# Design review of a minibinder against a Myxococcota (2Fe-2S)-binding protein

The target is a (2Fe-2S)-binding protein from Myxococcota, possibly a single domain of it.

Target sequence: MPTVTIVSLVPGDGPKTAECRLGDTLFDAGAKVSAGIDTACVGKGTCGLCRVKIVAGAEHLNPFTDEERKHLGNVYHITKVRLACRCKLTGDVTIAVVRKK

Starting binder sequence: SFNPDEFPGEIEYEEEEMRKLREWMKKQVRKQPGKMSREEAERFFKENFGGLPKRQAREMFEELMELIQ

Structure prediction before any mutation:
């Protein structure tokens, strides 16, 4: 079962760990542990707000999607930022987030 | 002109990542066969840097505007 480790980019918060199923999204993982991943579309992929930074395990995610390119631009190879709702798990991943309260 | 509402992200990037982004941007501008217009630069910026938070996007945009002068 894929394990998602979620660290905060804001100091003071400890990491969270979500146990997921193959094919769950990173947004699903964050929701399981109340990681505070931003959204206006509740994971539908249309708002571009569910941004996370991939710290480790990028090879366990589907390739950068056209929807992500639309919102984030063609600079993923530098930024490592993805849309959590467009990332489907095939193995362990570590992400960093800015928690929304 | 710069519209901060187009940059809703809150993930700030490390200085090394920002340096690489600036170098990438400079290379794209230099690839243009002629002088990039302000309208073209604004479209290019929006299409490529939507992942930046507004503070860093503003800094990068200001640098782009200087490059095309």

All structures and binding effects described here were inferred by computation, not observed in experiments.

## E14D + E47S + G50A

Against the starting design, E14D + E47S + G50A was predicted to improve binding. In the binder's second helix, Glu47 had only grazed target Gly73 and Asn74, whereas Ser47 hydrogen-bonded to Asn74 through its backbone, as did neighboring Asn48. In the following loop, Ala50 lost glycine's backbone hydrogen bond to target Arg51, but binder Gly51 gained one. Loop position 14 had no lasting contact before or after.

Better backbone pairing may explain the gain, though no swap was isolated. All three were carried into the baseline, the best design so far, against which each subsequent mutant was judged.

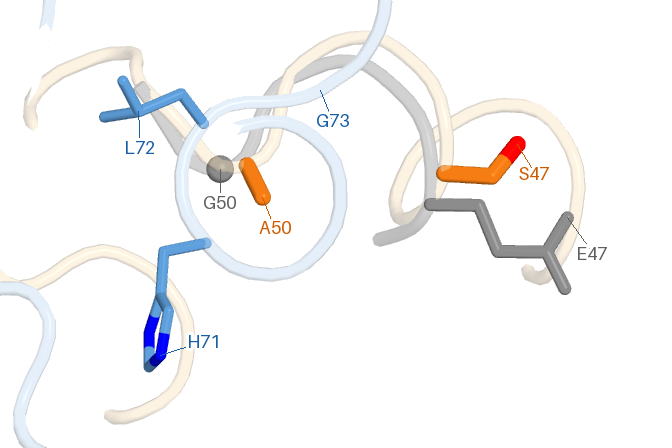
G50A and E47S near target His71, Leu72 and Gly73, with old side chains in gray, new ones in orange and target residues in blue. Here and below, any dashes link polar atoms that lie close in one sampled model; a bond that most other predictions lack is treated as absent in the text.

## E17L + S47P

Predicted affinity decreased sharply with E17L + S47P, and the mutant could not be placed reliably on the target. Leucine could not replace the salt bridge from Glu17, in the binder's first helix, to target Lys53. Proline, which lacks an amide hydrogen, may have distorted the second helix where Ser47 had bonded to target Asn74. Either swap could have been responsible.

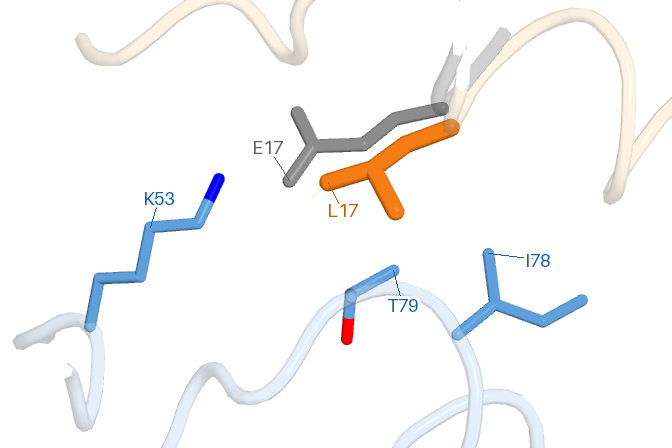
E17L, with the mutant overlaid on the earlier design's pose, near target Lys53, Ile78 and Thr79.

## E10M + A50E

The calculation disfavored the two loop swaps E10M + A50E and left the binding mode uncertain. Binder Glu10 had formed a salt bridge with target Lys100 while lying near the like-charged Asp38, so methionine removed both an attraction and a possible repulsion. Glu50 put a charge where alanine had brushed target Arg51 and His71 to Gly73, perhaps at a cost in desolvation.

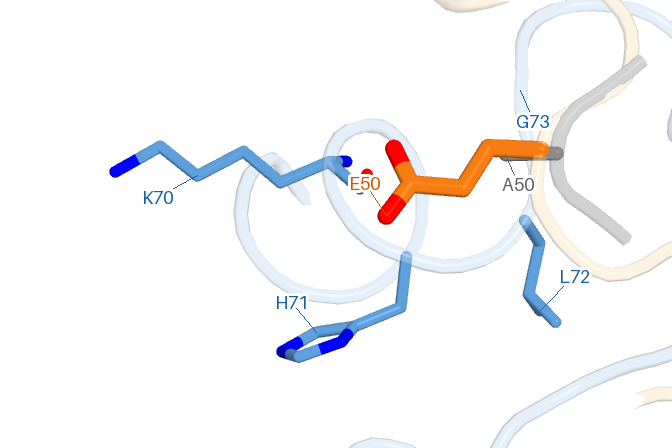
A50E, with the mutant superimposed on the earlier design's pose, beside target Lys70, His71, Leu72 and Gly73.

## P8L + I11E + F49I

P8L + I11E + F49I was predicted to impair binding severely, and no dependable complex emerged. In the binder's first loop, Pro8 had rested on target Leu49, and Ile11 had nestled among Leu9, Arg51, Val52 and Val81. Phe49, in the second helix, had covered target Val75. A carboxylate in the largely nonpolar site of Ile11 was a plausible cause, but the other swaps also reshaped hydrophobic contacts.

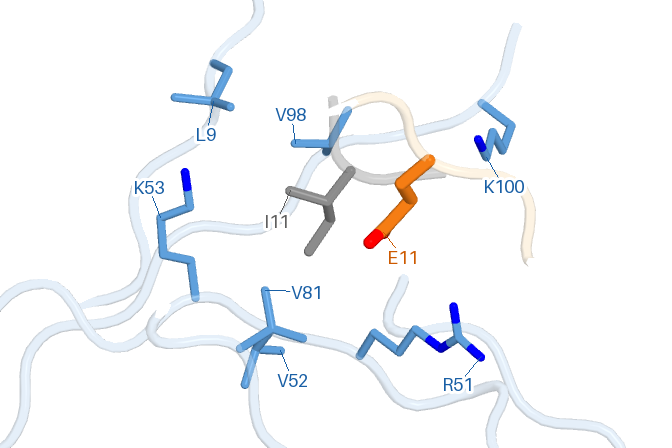
I11E among target Leu9, Arg51, Val52, Lys53, Val81, Val98 and Lys100.

## E17S + F49Y

The mutant E17S + F49Y was strongly disfavored by the calculation, which found no convincing placement for it. Serine was too short and uncharged to reproduce the salt bridge to target Lys53. Tyrosine kept the ring that had met target Val75 but added a hydroxyl, which may have lacked a partner there. The two effects could not be separated.

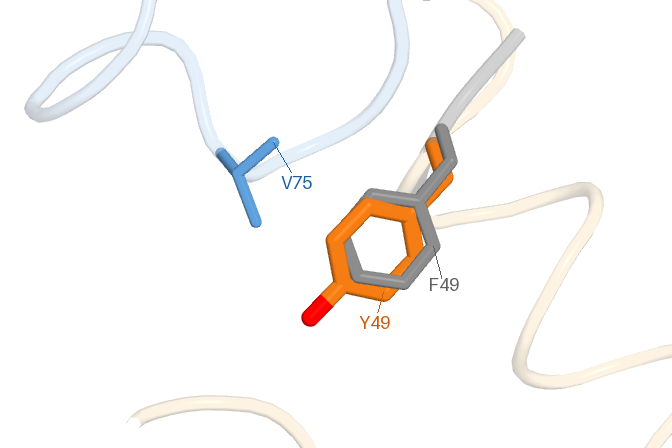
F49Y next to target Val75.

## L21Y + F49T

With L21Y + F49T, predicted affinity fell steeply and the binder's position became unclear. Leu21, in the first helix, had fitted against target Val75, Ile78 and Thr79, while Phe49 reached Val75 from the second helix. Tyrosine may have crowded this shared patch, and the small, polar threonine may have left part of it uncovered.

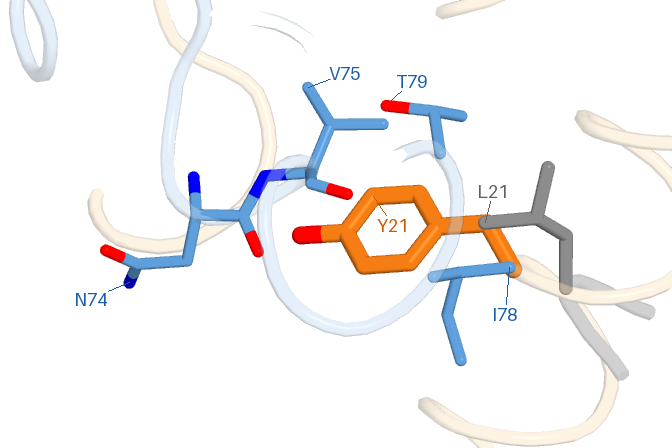
L21Y facing target Asn74, Val75, Ile78 and Thr79.

## E10Q + E17A + K20M

The triple swap E10Q + E17A + K20M was predicted to impair binding, and its docking was unresolved. It removed the acidic partners of both target Lys100 and Lys53. In the first helix, methionine also replaced Lys20, which had leaned on target Ile78. Methionine could in principle offer similar aliphatic contact, so the lost salt bridges seemed the likelier, though unproven, cause.

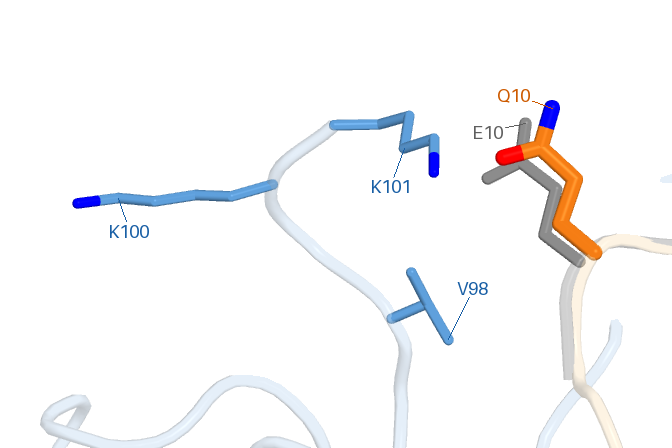
E10Q near target Val98, Lys100 and Lys101.

## E10I + N48Q

Predicted affinity decreased for E10I + N48Q. Binder Ile10 lay against target Val98 instead of pairing with Lys100. In the second helix, Gln48 touched and hydrogen-bonded to target Asn74, but the backbone-to-backbone bonds that Asn48 and Ser47 had made with that residue were both gone. The new contacts apparently did not make up for those lost.

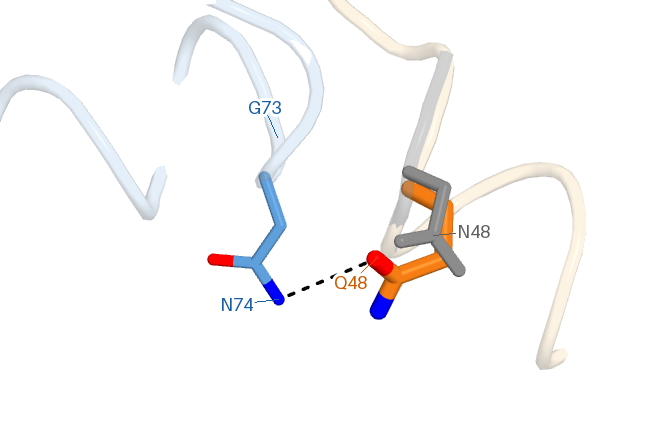
N48Q beside target Gly73 and Asn74.

## E10Y + K20Y + L21Y

The calculation heavily disfavored E10Y + K20Y + L21Y and gave no trustworthy arrangement of the two proteins. Tyr10 removed the charge that had paired with target Lys100. The other two swaps put bulky rings in place of flexible first-helix side chains that had both contacted target Ile78. L21Y had now appeared in two mutants with large predicted losses, consistent with crowding there, but neither isolated it.

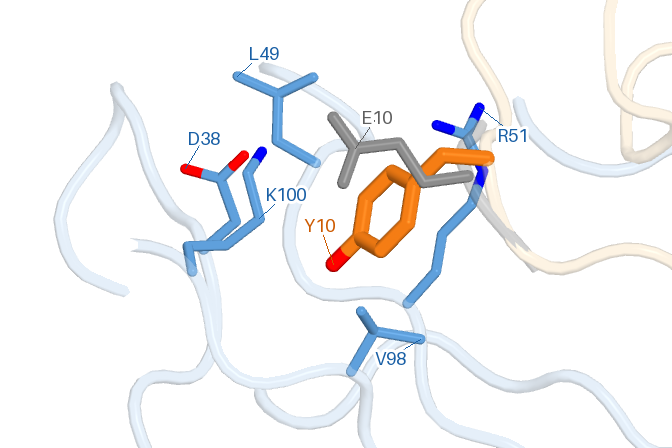
E10Y with target Asp38, Leu49, Arg51, Val98 and Lys100.

## E10Q

On its own, E10Q was predicted to impair binding. Binder Gln10 settled against target Val98 and could not form the salt bridge to Lys100. In this baseline, that attraction seemed to be worth more than relief from the nearby negative charge of target Asp38.

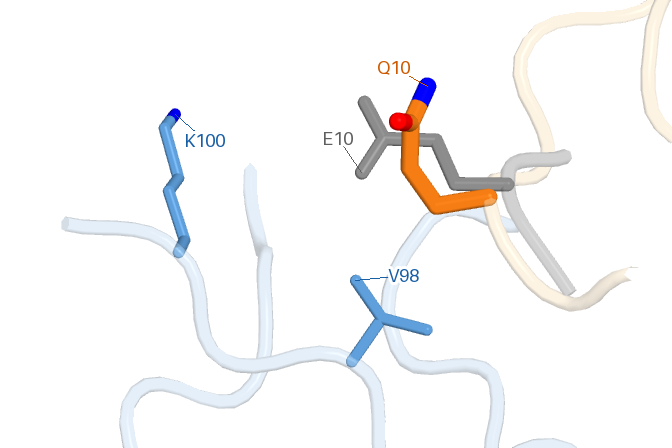
E10Q near target Val98 and Lys100.

## W24Y

Predicted affinity increased with W24Y, a single swap in the binder's first helix. Trp24 had lain against target Val75, His77 and Ile78 and hydrogen-bonded to His77. Tyr24 retained contact with all three but lost the hydrogen bond. The smaller ring may have fitted more comfortably, although the contacts alone did not explain the gain. This mutant became the baseline.

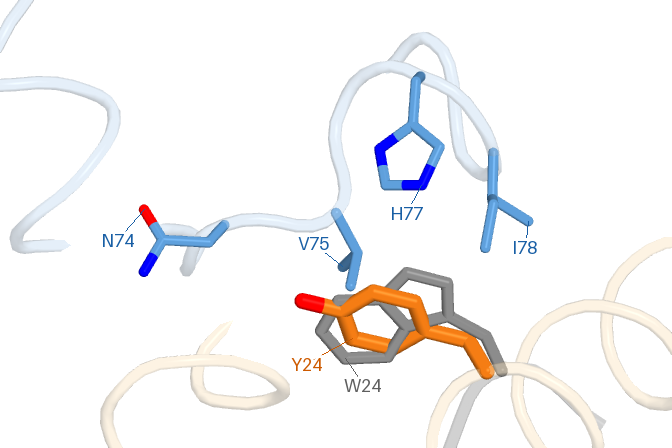
W24Y against target Asn74, Val75, His77 and Ile78.

## E10Q with Tyr24

Repeated on the Tyr24 baseline, E10Q left predicted affinity essentially unchanged and was not adopted. Binder Gln10 again traded the salt bridge with target Lys100 for contact with Val98. Why the same exchange had been costly before was not evident from the contacts, but the value of this salt bridge appeared to depend on the rest of the design.

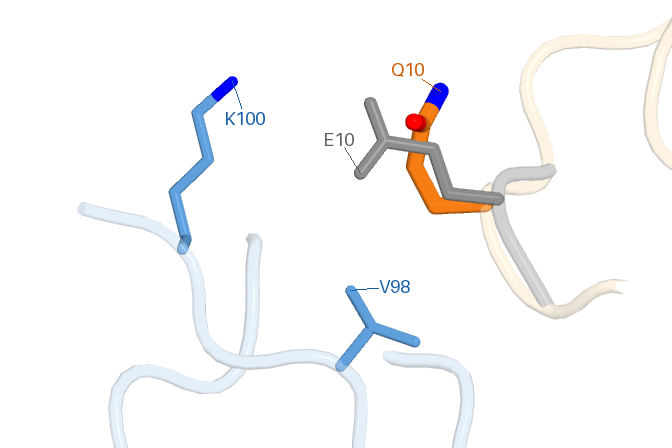
E10Q alongside target Val98 and Lys100.

## E10H

E10H was neither favored nor disfavored by the calculation. Histidine in this binder loop gave up the salt bridge to target Lys100 and only skimmed Asp38 and Val98. Such sparse contact at no apparent cost suggested that Glu10 contributed little to this baseline, which stayed in place.

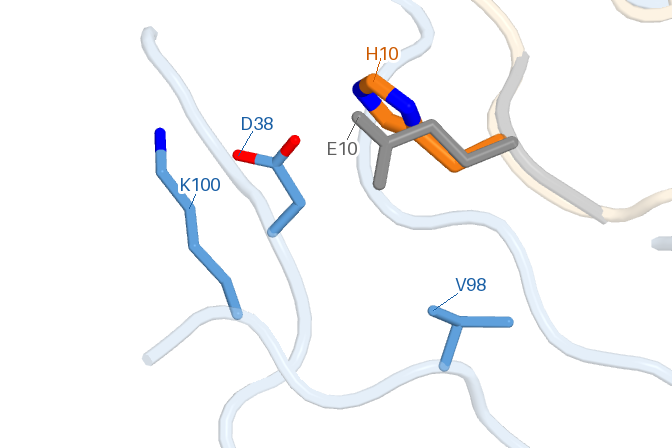
E10H near target Asp38, Val98 and Lys100.

## E10D + N48W

A large decrease in predicted affinity followed E10D + N48W. Binder Asp10 preserved the salt bridge to target Lys100 and added contact with Val98. Asn48 had only lightly touched target Leu72 to Val75 in this baseline, whereas Trp48 pressed against Asn74 and paired with its backbone.

Elsewhere, binder Ser47 lost its backbone pairing with Asn74, Gly51 its hydrogen bond to target Arg51, and Pro8 its contact with Leu49. The bulky indole may have shifted the binder, gaining local contact at the expense of the wider interface.

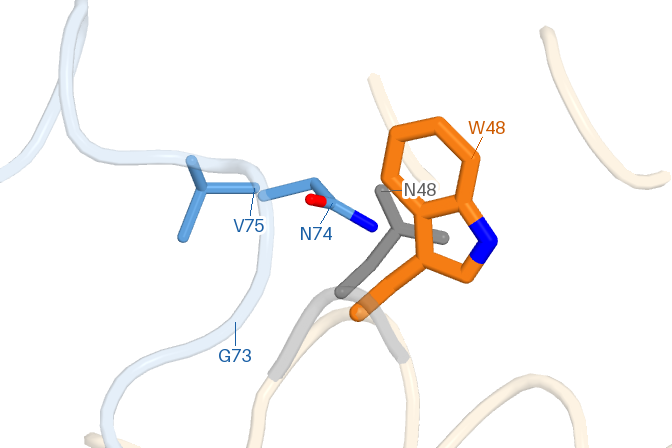
N48W beside target Gly73, Asn74 and Val75.

## E10D

E10D alone made no appreciable difference to predicted binding, and the baseline was retained. The shorter acid still paired with target Lys100, though it lay near the like-charged Asp38, and binder Gly51 lost its hydrogen bond to target Arg51. This neutral result pointed to N48W, alone or together with Asp10, as the source of the previous mutant's decline.

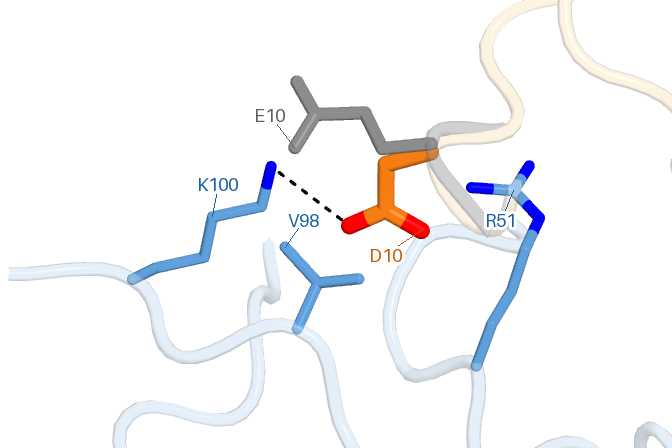
E10D with target Arg51, Val98 and Lys100.

## E10Y + A50I

The calculation favored E10Y + A50I. Binder Tyr10 gave up the salt bridge to target Lys100 but hydrogen-bonded to the backbone of Leu49 and Arg51 and lay against both residues and Val98. Tyrosine suited this site by offering a broad ring and a hydroxyl together. In the other loop, Ile50 made a firm hydrophobic contact with target Leu72, which alanine had only brushed.

Both swaps entered the baseline, with their individual shares unknown. The large predicted loss for E10Y + K20Y + L21Y now seemed more likely to have come from its helix swaps.

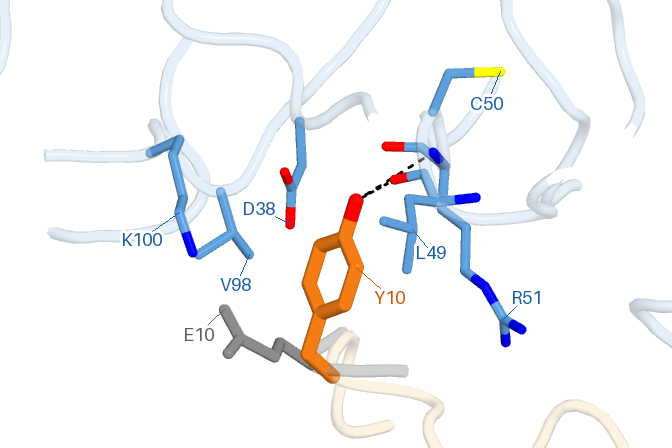
E10Y among target Asp38, Leu49, Cys50, Arg51, Val98 and Lys100.

## K20E + I50A

K20E + I50A was predicted to impair binding. Binder Glu20 scarcely reached target Ile78, where lysine's longer aliphatic chain had rested. Ala50 gave up the close fit with target Leu72 and made only glancing contact with Lys70 to Gly73. Both swaps reduced nonpolar contact, so the decline could not be assigned to either alone.

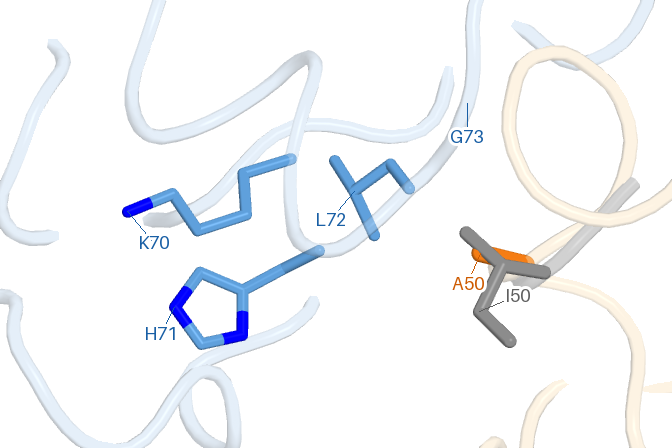
I50A near target Lys70, His71, Leu72 and Gly73.

## Y10Q

Predicted affinity decreased with Y10Q. Binder Gln10 made only marginal contact with target Val98, losing tyrosine's hydrogen bonds and ring contacts at Leu49 and Arg51. Because Ile50 was unchanged, this mutant isolated position 10 and indicated that tyrosine made a contribution of its own. Tyr10 was kept.

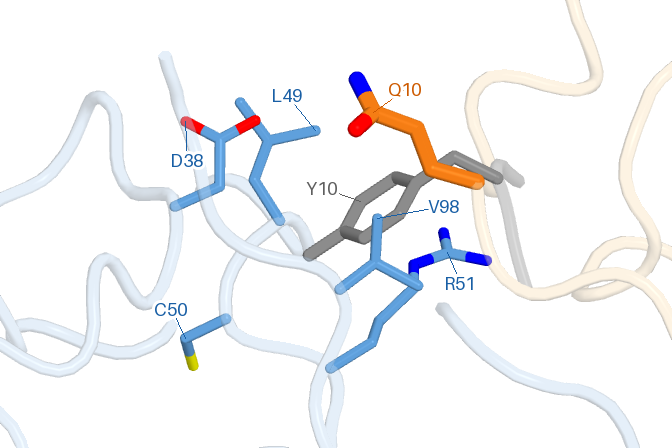
Y10Q with target Asp38, Leu49, Cys50, Arg51 and Val98.

## The resulting design

The best design overall was the baseline established by E10Y + A50I, which differed from the start by E10Y + E14D + W24Y + E47S + G50I. The calculation favored it strongly over the starting binder and modelled its interface with confidence.

Final binder sequence: SFNPDEFPGYIEYDEEEMRKLREYMKKQVRKQPGKMSREEAERFFKSNFIGLPKRQAREMFEELMELIQ

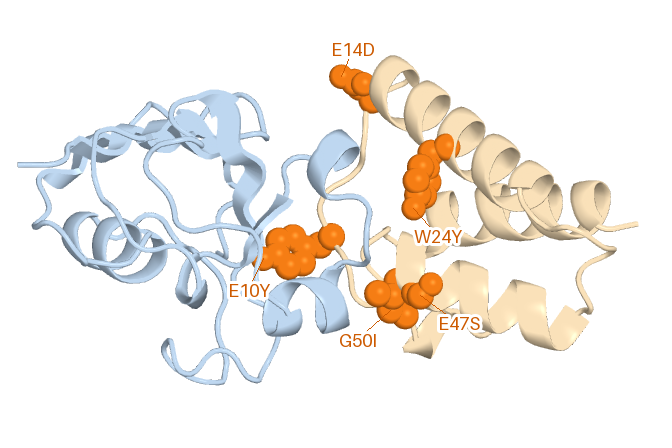
The whole final complex, with the target in pale blue, the binder in pale orange and side chains that differ from the start as orange spheres.

## What this target wants from a binder

In the binder's first loop, the predictions favored tyrosine at position 10, with its ring against target Leu49, Arg51 and Val98 and hydrogen bonds to the target backbone. Glutamate, aspartate, glutamine and histidine were roughly interchangeable there once Tyr24 was present. Ile11 supplied a branched hydrophobic side chain to target Leu9, Arg51, Val52 and Val81. Tyr13, never varied, covered target Lys53, Thr79 and Val81.

On the target's Val75 to Thr79 patch, the predictions favored a snug, mostly nonpolar surface built from binder Leu21, Phe49 and the long chain of Lys20, with tyrosine preferred to tryptophan at position 24. An acid at position 17 complemented target Lys53. Every mutant that altered Ile11, Glu17, Lys20, Leu21 or Phe49 was disfavored, though each carried other swaps too.

Along target Leu72 to Asn74, the favored design combined backbone hydrogen bonds from binder Ser47 and Gly51 with a hydrophobic Ile50 against Leu72. Gly51 also bonded to target Arg51. On the evidence of combined swaps, the predictions argued against proline at binder position 47, side chains larger than asparagine at 48, acids at 11, 20 or 50, and a bulky ring at 21.